Side-chain replacements in a nanobody against a C-methyltransferase domain-containing protein

The target was a C-methyltransferase domain-containing protein from the Cyanobacteriota/Melainabacteria group. The site consisted mostly of loops, with a few helical residues, and offered exposed backbone alongside polar, aromatic and aliphatic side chains.

Target sequence, possibly a single domain of the protein: MIKGIKMQYFEEFLKKINFEKQLKKMAKVYKNKKILIYGAGSFYEVLHSNYDLSCLNIIGISDKNKTAGNVQTLYGYPAIKPGDIKKINPDVILVGLPDPIYLIEALKIDYSGIKIAPLVNKDRIEFLREILKI

Starting nanobody: QVQLVESGGGLVQAGGSLRLSCAASGFTISSYYMHWYRQAPGKEREWVAAINGRIGYTHYADSVKGRFTISRDNAKNTVYLQMNSLKPEDTAVYYCNVYGTARLDPGAEYWGQGTQVTVSS

Modelled complex:
Amino acid sequence: MIKGIKMQYFEEFLKKINFEKQLKKMAKVYKNKKILIYGAGSFYEVLHSNYDLSCLNIIGISDKNKTAGNVQTLYGYPAIKPGDIKKINPDVILVGLPDPIYLIEALKIDYSGIKIAPLVNKDRIEFLREILKI
Amino acid sequence: QVQLVESGGGLVQAGGSLRLSCAASGFTISSYYMHWYRQAPGKEREWVAAINGRIGYTHYADSVKGRFTISRDNAKNTVYLQMNSLKPEDTAVYYCNVYGTARLDPGAEYWGQGTQVTVSS
Repeated sequence: MIKGIKMQYFEEFLKKINFEKQLKKMAKVYKNKKILIYGAGSFYEVLHSNYDLSCLNIIGISDKNKTAGNVQTLYGYPAIKPGDIKKINPDVILVGLPDPIYLIEALKIDYSGIKIAPLVNKDRIEFLREILKI
Repeated sequence: QVQLVESGGGLVQAGGSLRLSCAASGFTISSYYMHWYRQAPGKEREWVAAINGRIGYTHYADSVKGRFTISRDNAKNTVYLQMNSLKPEDTAVYYCNVYGTARLDPGAEYWGQGTQVTVSS
């Protein structure tokens, strides 16, 4: 079975940045935090398929397009409409995009008072900056 | 081998209560979201409730909020659905479900065989 070039690129990127190591550190940093995943596209699909995210206390997943309408679950998590995120009141929103900067800034406006951070950091310096803000 | 076995269904009068169980084997429920679904004759399967096995965080469909309670016992590897104030429209086969992760055949869905709940008026 031949995977699409986009999926192979994401897999290689995640290995290059050693996402497994980031994930283990995030599990410690967010040990007692309720996490909502925002962004459920093809990059998140690669994350879900290749990494065991069960070490994170994920309480739901949201996506502007995929959690519209009557979708109740996505990737085995409760699907949360963007309009319901404040009711769920997660401690942290982790953005599941490969280049999340603009979405993070938009979400900070919409969900002020909730920590917004990347699920995947492109390098060690970015990762340390995010976890030291805590 | 992953297996989910539902039990506790039966016939009950409207306003009554039932407690369903889902015994899981082949994986540890504490690492997964566990779900209840139901399917009435001639209707699409409908999501009912979910519980995060690690922290016990719960979610409910609007149609059952305030009447149903999902819970789990990680030591028994079992999920429960306490159904109170039952209505005839709750009549359905109830299914337990888990969705695969990287450690459990990613993307696969596992279902039990279901347990019948019948609510008479």

All structures and binding outcomes described here were computed, and none was measured in an experiment. Residues are numbered sequentially along each chain, not by an antibody scheme.

In the starting model, the nanobody's CDR1 and CDR2 lay against the target's Cys55 to Ile59 stretch and the region around Pro78. CDR3 met target residues His48 to Asp52, while framework residues Tyr37 and Trp47 contacted the target's Thr73. Each variant carried one replacement in the template, meaning the best design up to that point, and was compared with it.

1. I55M, in CDR2, decreased predicted affinity. The binder's Ile55 had packed against target Asn57, and methionine did the same, while the neighbouring binder residue Arg54 also came to rest on Asn57. The contacts did not explain the decline, although a flexible methionine may cost more to hold in place than a branched isoleucine.

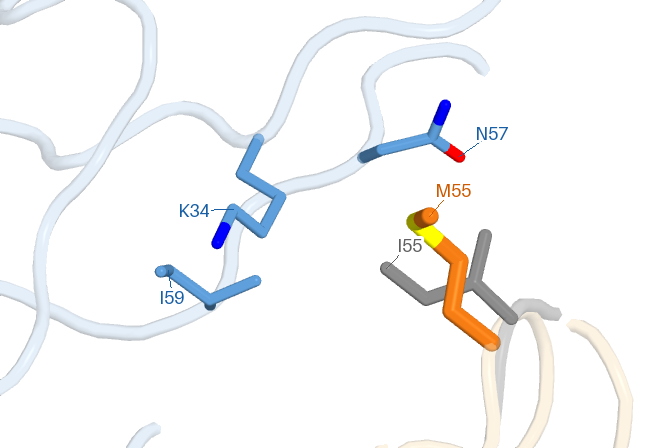
I55M near target Lys34, Asn57 and Ile59, with the old side chain in gray, the new one in orange and target residues in blue. In every panel, a dashed line is a polar contact in that particular model; some don't hold up in repeat predictions, and the text doesn't count them.

2. H59V, also in CDR2, was predicted to strengthen binding. Histidine had hydrogen-bonded to the backbone of target Ile59 and leaned on Pro78. Valine kept only the Pro78 contact, but new hydrogen bonds appeared elsewhere: binder Tyr33 reached the backbone of target Ile58, and binder Ala102 paired backbone to backbone with target His48. A compact nonpolar side chain probably suited the proline ring and let the nanobody settle more closely. This variant became the template.

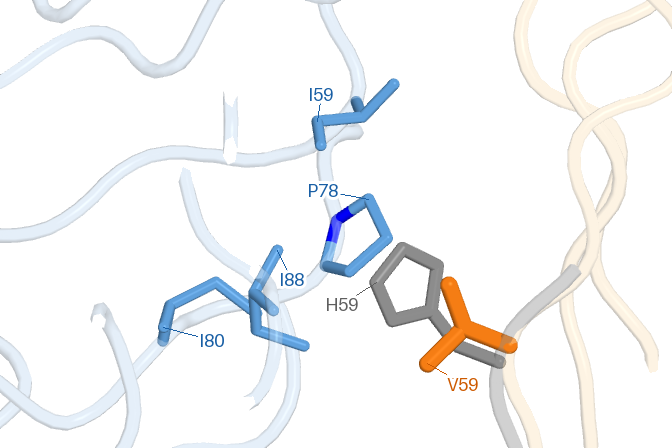
H59V with target Ile59, Pro78, Ile80 and Ile88.

3. With A102R, in CDR3, the modelled interaction got weaker. Arginine still lay against target Asn50 and Tyr51, as alanine had, but the backbone hydrogen bond to His48 was gone. The longer side chain may have shifted the loop, and it formed no salt bridge with nearby target Asp52 to compensate.

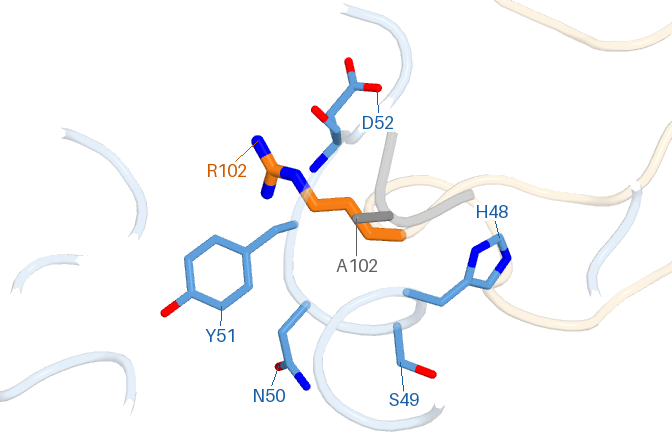
A102R beside the target stretch from His48 to Asp52.

4. Y57M, in CDR2, came out far behind in the prediction. Tyrosine and methionine both packed against target Lys34 and Ile59, so the contact partners alone did not account for the loss. A broad, rigid ring plausibly covered the isoleucine and the lysine's hydrocarbon stem better than a thin, flexible chain could.

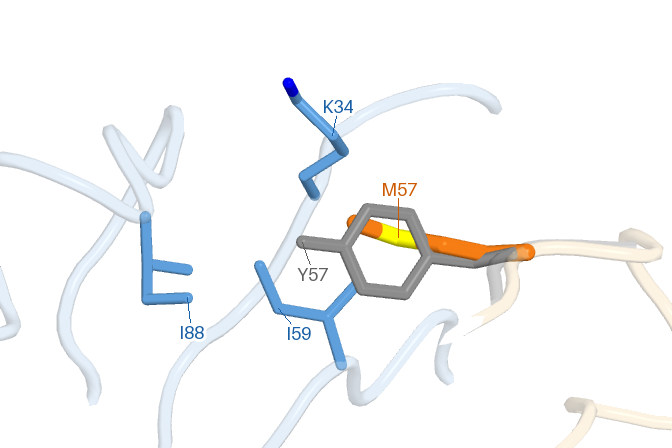
Y57M with target Lys34, Ile59 and Ile88.

5. Predicted affinity fell sharply with Y99W, in CDR3. Tryptophan retained tyrosine's packing against target His48, Tyr75 and Gly76, and even added a hydrogen bond to His48. However, binder Tyr33 lost its bond to the Ile58 backbone, and binder Ala102 lost its bond to His48. The larger ring seemed to gain a local contact at the expense of the wider fit.

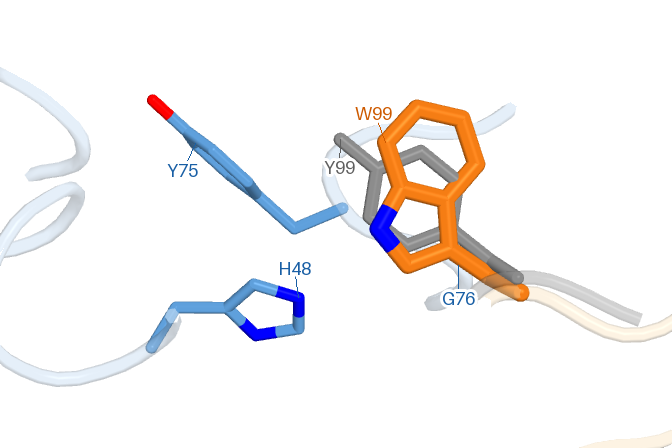
Y99W among target His48, Tyr75 and Gly76.

6. Y99N was expected to hurt binding badly. Tyrosine had nestled against target His48, Tyr75 and Gly76, whereas with asparagine the complex could not be modelled reliably enough to assign contacts. A short polar side chain presumably could not fill that space. Together with the tryptophan result, this suggested a need for a ring of about tyrosine's size.

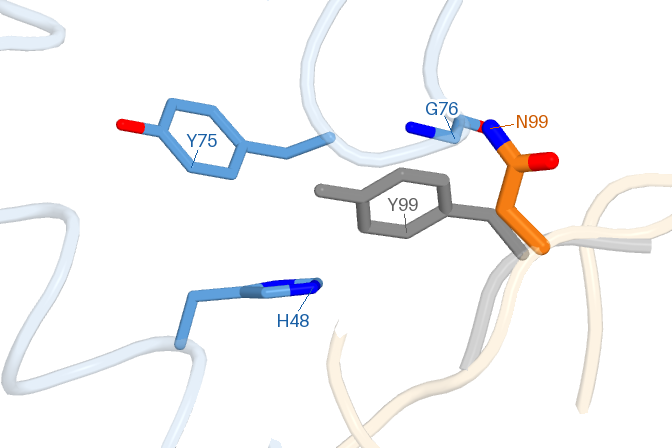
Y99N with target His48, Tyr75 and Gly76.

7. R103H, in CDR3, was predicted to weaken binding. Arginine had rested on target Asp52 and formed a salt bridge with it. Histidine stayed in contact but offered only a hydrogen bond, and the backbone link from binder Ala102 to target His48 disappeared. Being shorter and mostly uncharged at neutral pH, histidine was probably a poorer partner for the carboxylate.

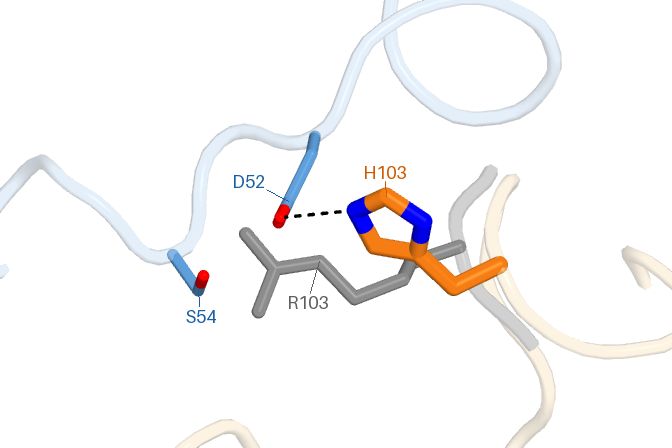
R103H near target Asp52 and Ser54.

8. Y33K, in CDR1, brought a large decrease in predicted affinity. The binder's Tyr33 had hydrogen-bonded to the backbone of target Ile58 and Ile59 while packing against Ile59, Tyr77 and Pro78. With lysine, the model gave no dependable binding arrangement. Losing the ring and placing a charge against this largely nonpolar patch were both likely penalties.

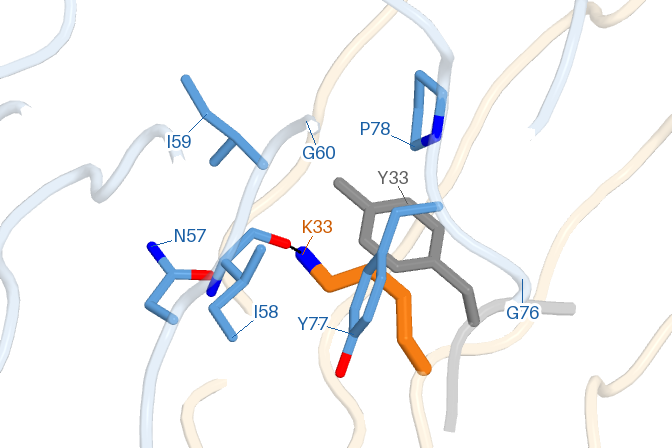
Y33K with target Asn57 to Gly60 and Gly76 to Pro78.

9. The modelled interaction became much weaker with A102L. Leucine kept alanine's contacts with target Asn50 and Tyr51 and extended to Asp52, but the backbone hydrogen bond to His48 was lost, as it had been with arginine. Touching more of the target evidently did not make up for that, and a greasy side chain was probably a poor neighbour for the aspartate.

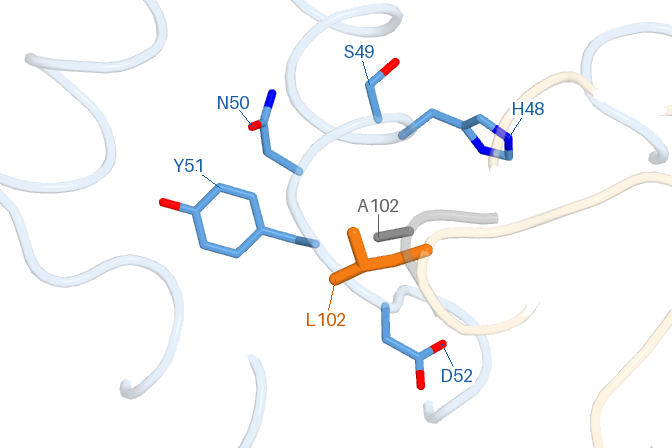
A102L alongside target His48, Ser49, Asn50, Tyr51 and Asp52.

10. R103G came out behind the template in the prediction. Without a side chain, the position lost its salt bridge to target Asp52 and made no consistent contact at all. Binder Ala102 again let go of target His48. This echoed the histidine result and suggested that the charge pair also helped to steady the adjacent CDR3 backbone.

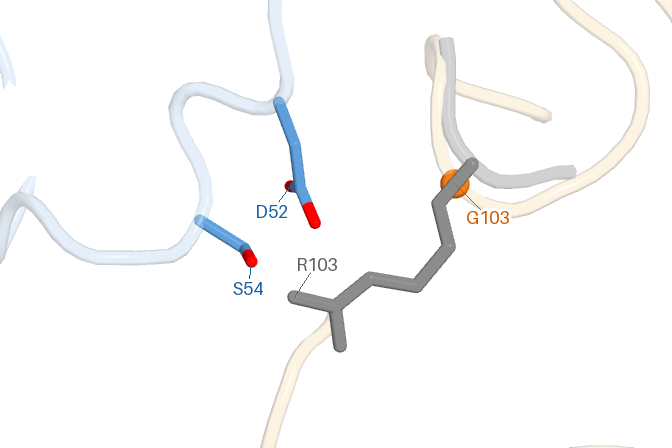
R103G with target Asp52 and Ser54.

11. N52R, in CDR2, was predicted to weaken binding severely. The binder's Asn52 had hydrogen-bonded to the backbone of target Ile58, while the arginine variant could not be placed on the target with any certainty. A short amide is well suited to meeting a nearby peptide group, and arginine was probably too long for the gap.

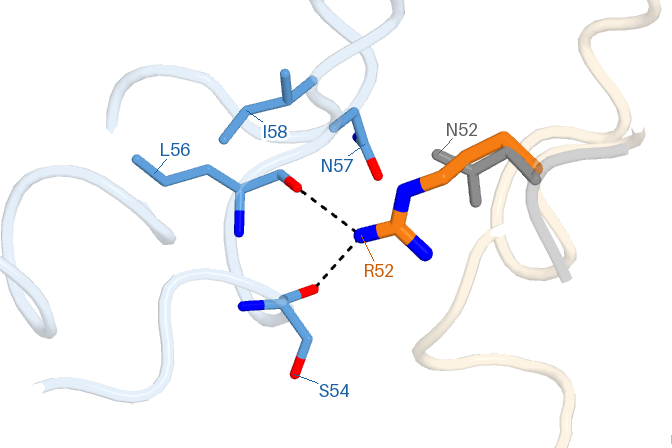
N52R near target Ser54, Leu56, Asn57 and Ile58.

12. Predicted affinity decreased with P106V, in CDR3. Valine sat against target Ser49 just as proline had, yet binder Gly100 and Ala102 both lost their backbone hydrogen bonds to target His48. Proline restricts the backbone, so its main job may have been to shape the loop for those bonds.

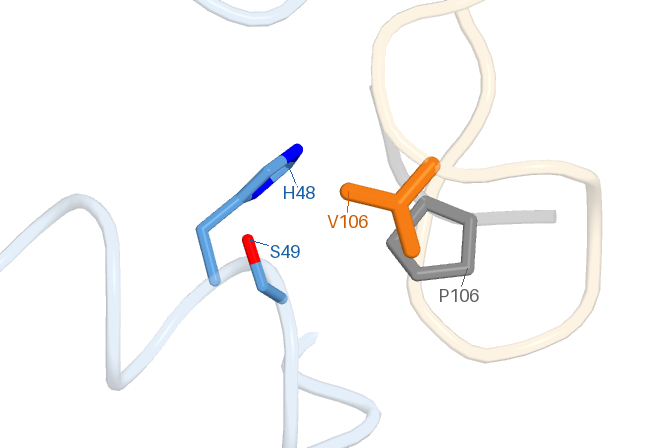
P106V next to target His48 and Ser49.

13. Y33I was expected to hurt binding greatly. Isoleucine preserved the packing on target Tyr77 and Pro78, but lost the contact with Ile59 and had no hydroxyl for the Ile58 and Ile59 backbone. Binder Ala102 also lost its bond to target His48. New contacts from binder Ala50 to target Pro78, and from binder Arg54 to target Ser54 and Asn57, did not compensate. Nonpolar character alone was apparently not enough here.

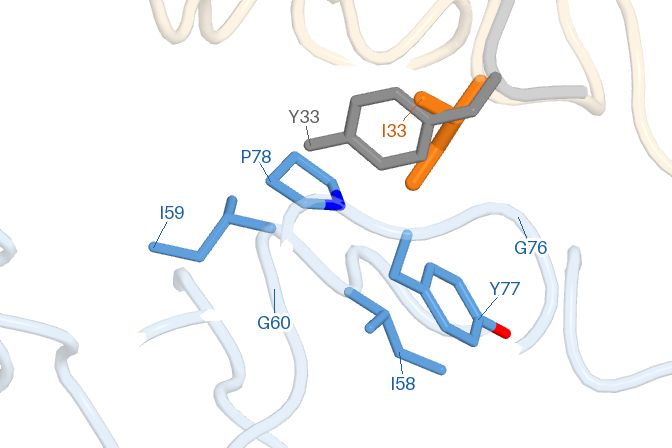
Y33I with target Ile58 to Gly60 and Gly76 to Pro78.

14. A102T fell well behind in the prediction. Threonine held none of alanine's contacts with target His48, Asn50 or Tyr51, and binder Tyr33 lost its bond to the Ile58 backbone. Charged, nonpolar and polar replacements had now all broken the backbone pairing with His48. All were larger than alanine, which pointed to limited room, although size alone did not explain why arginine cost the least.

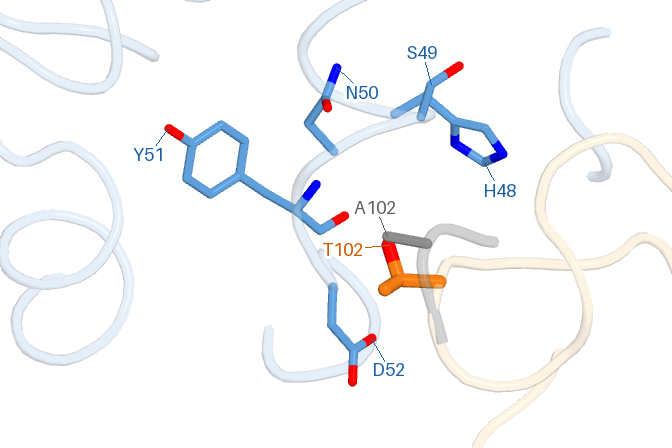
A102T against target residues His48 to Asp52.

15. With T101N, in CDR3, the modelled interaction got stronger. Threonine had only grazed target His48, and asparagine lightly brushed both His48 and Asp52. Such faint contacts did not explain the gain. Asparagine readily adopts turn conformations, so it may have suited the loop's shape between binder Gly100 and Ala102. The replacement joined H59V in the template.

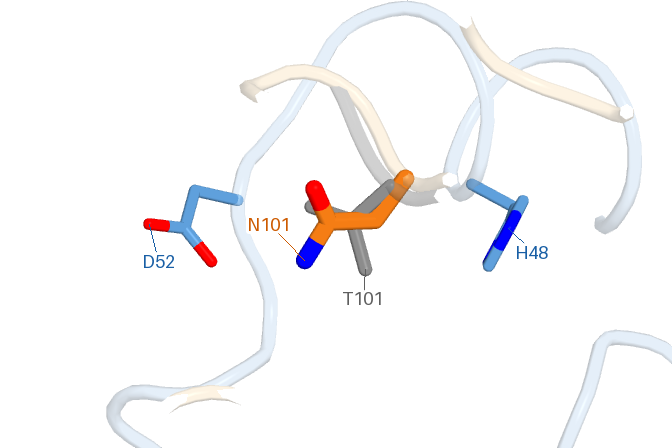
T101N near target His48 and Asp52.

16. R103K increased predicted affinity. Like arginine, lysine packed against target Asp52 and formed a salt bridge with it. Elsewhere, binder Tyr33 gained packing on target Ile58 while losing its hydrogen bond to the Ile59 backbone, and binder Arg54 bonded to the backbone of target Ser54. Unlike histidine and glycine, lysine preserved the positive charge, and its smaller tip may have allowed a better overall seating. It was carried into the template.

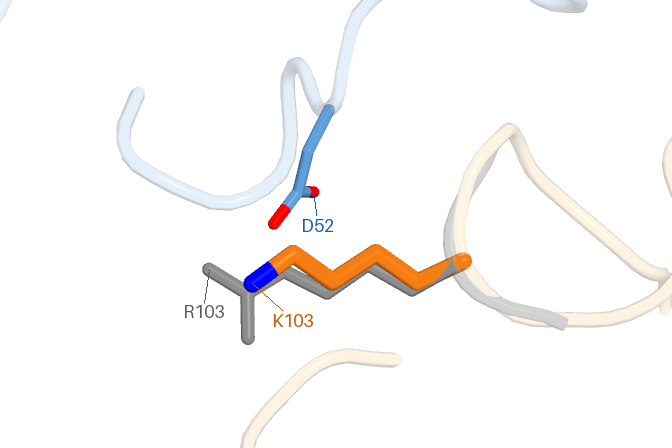
R103K with target Asp52.

17. P106I was predicted to weaken binding substantially. Isoleucine kept proline's contact with target Ser49 and added one with His48, but the backbone bond from binder Ala102 to His48 broke. Binder Tyr33 regained its bond to the target's Ile59 backbone and lost its packing on Ile58. As with valine, extra bulk seemed no substitute for proline's constraint on the loop, and the template stayed unchanged.

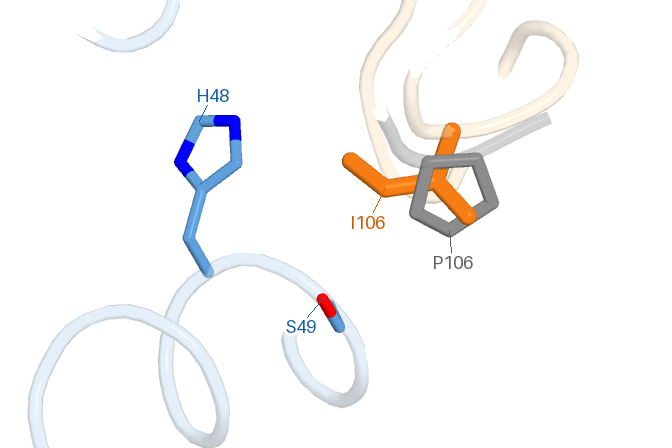
P106I beside target His48 and Ser49.

The best design overall was the one from variant 16, combining H59V, T101N and R103K. It came out far ahead of the starting nanobody in the prediction, and its interface was modelled with confidence.

Final nanobody: QVQLVESGGGLVQAGGSLRLSCAASGFTISSYYMHWYRQAPGKEREWVAAINGRIGYTVYADSVKGRFTISRDNAKNTVYLQMNSLKPEDTAVYYCNVYGNAKLDPGAEYWGQGTQVTVSS

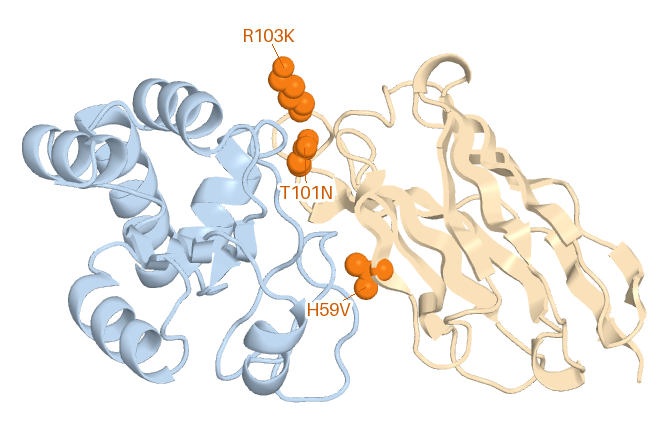
The whole final complex, with the target in pale blue, the binder in pale orange and the side chains that differ from the start as orange spheres.

For this target, the predictions favored tyrosines at binder positions 33, 57 and 99. Tyr33 combined ring packing on target Ile58, Tyr77 and Pro78 with a hydrogen bond to the Ile58 backbone. Tyr57 covered target Ile59, and Tyr99 fitted against His48, Tyr75 and Gly76. Around them, the models preferred a short amide at binder position 52, isoleucine over methionine at 55, and a compact valine at 59 against target Pro78. Binder His35, Tyr37, Trp47 and Arg54 also contacted the target but were never varied.

In CDR3, the predictions favored a loop able to hold the backbone of Gly100 and Ala102 against target His48. That went with a small alanine at 102, proline at 106 and a positive charge at 103 facing target Asp52, with lysine preferred to arginine. Asparagine was favored over threonine at 101, for less obvious reasons. The changes to avoid, by these predictions, were replacing the tyrosines, enlarging positions 52 or 102, and removing the charge at 103 or the proline at 106. An added side-chain contact repeatedly failed to pay off when it came with the loss of hydrogen bonds to the target's backbone.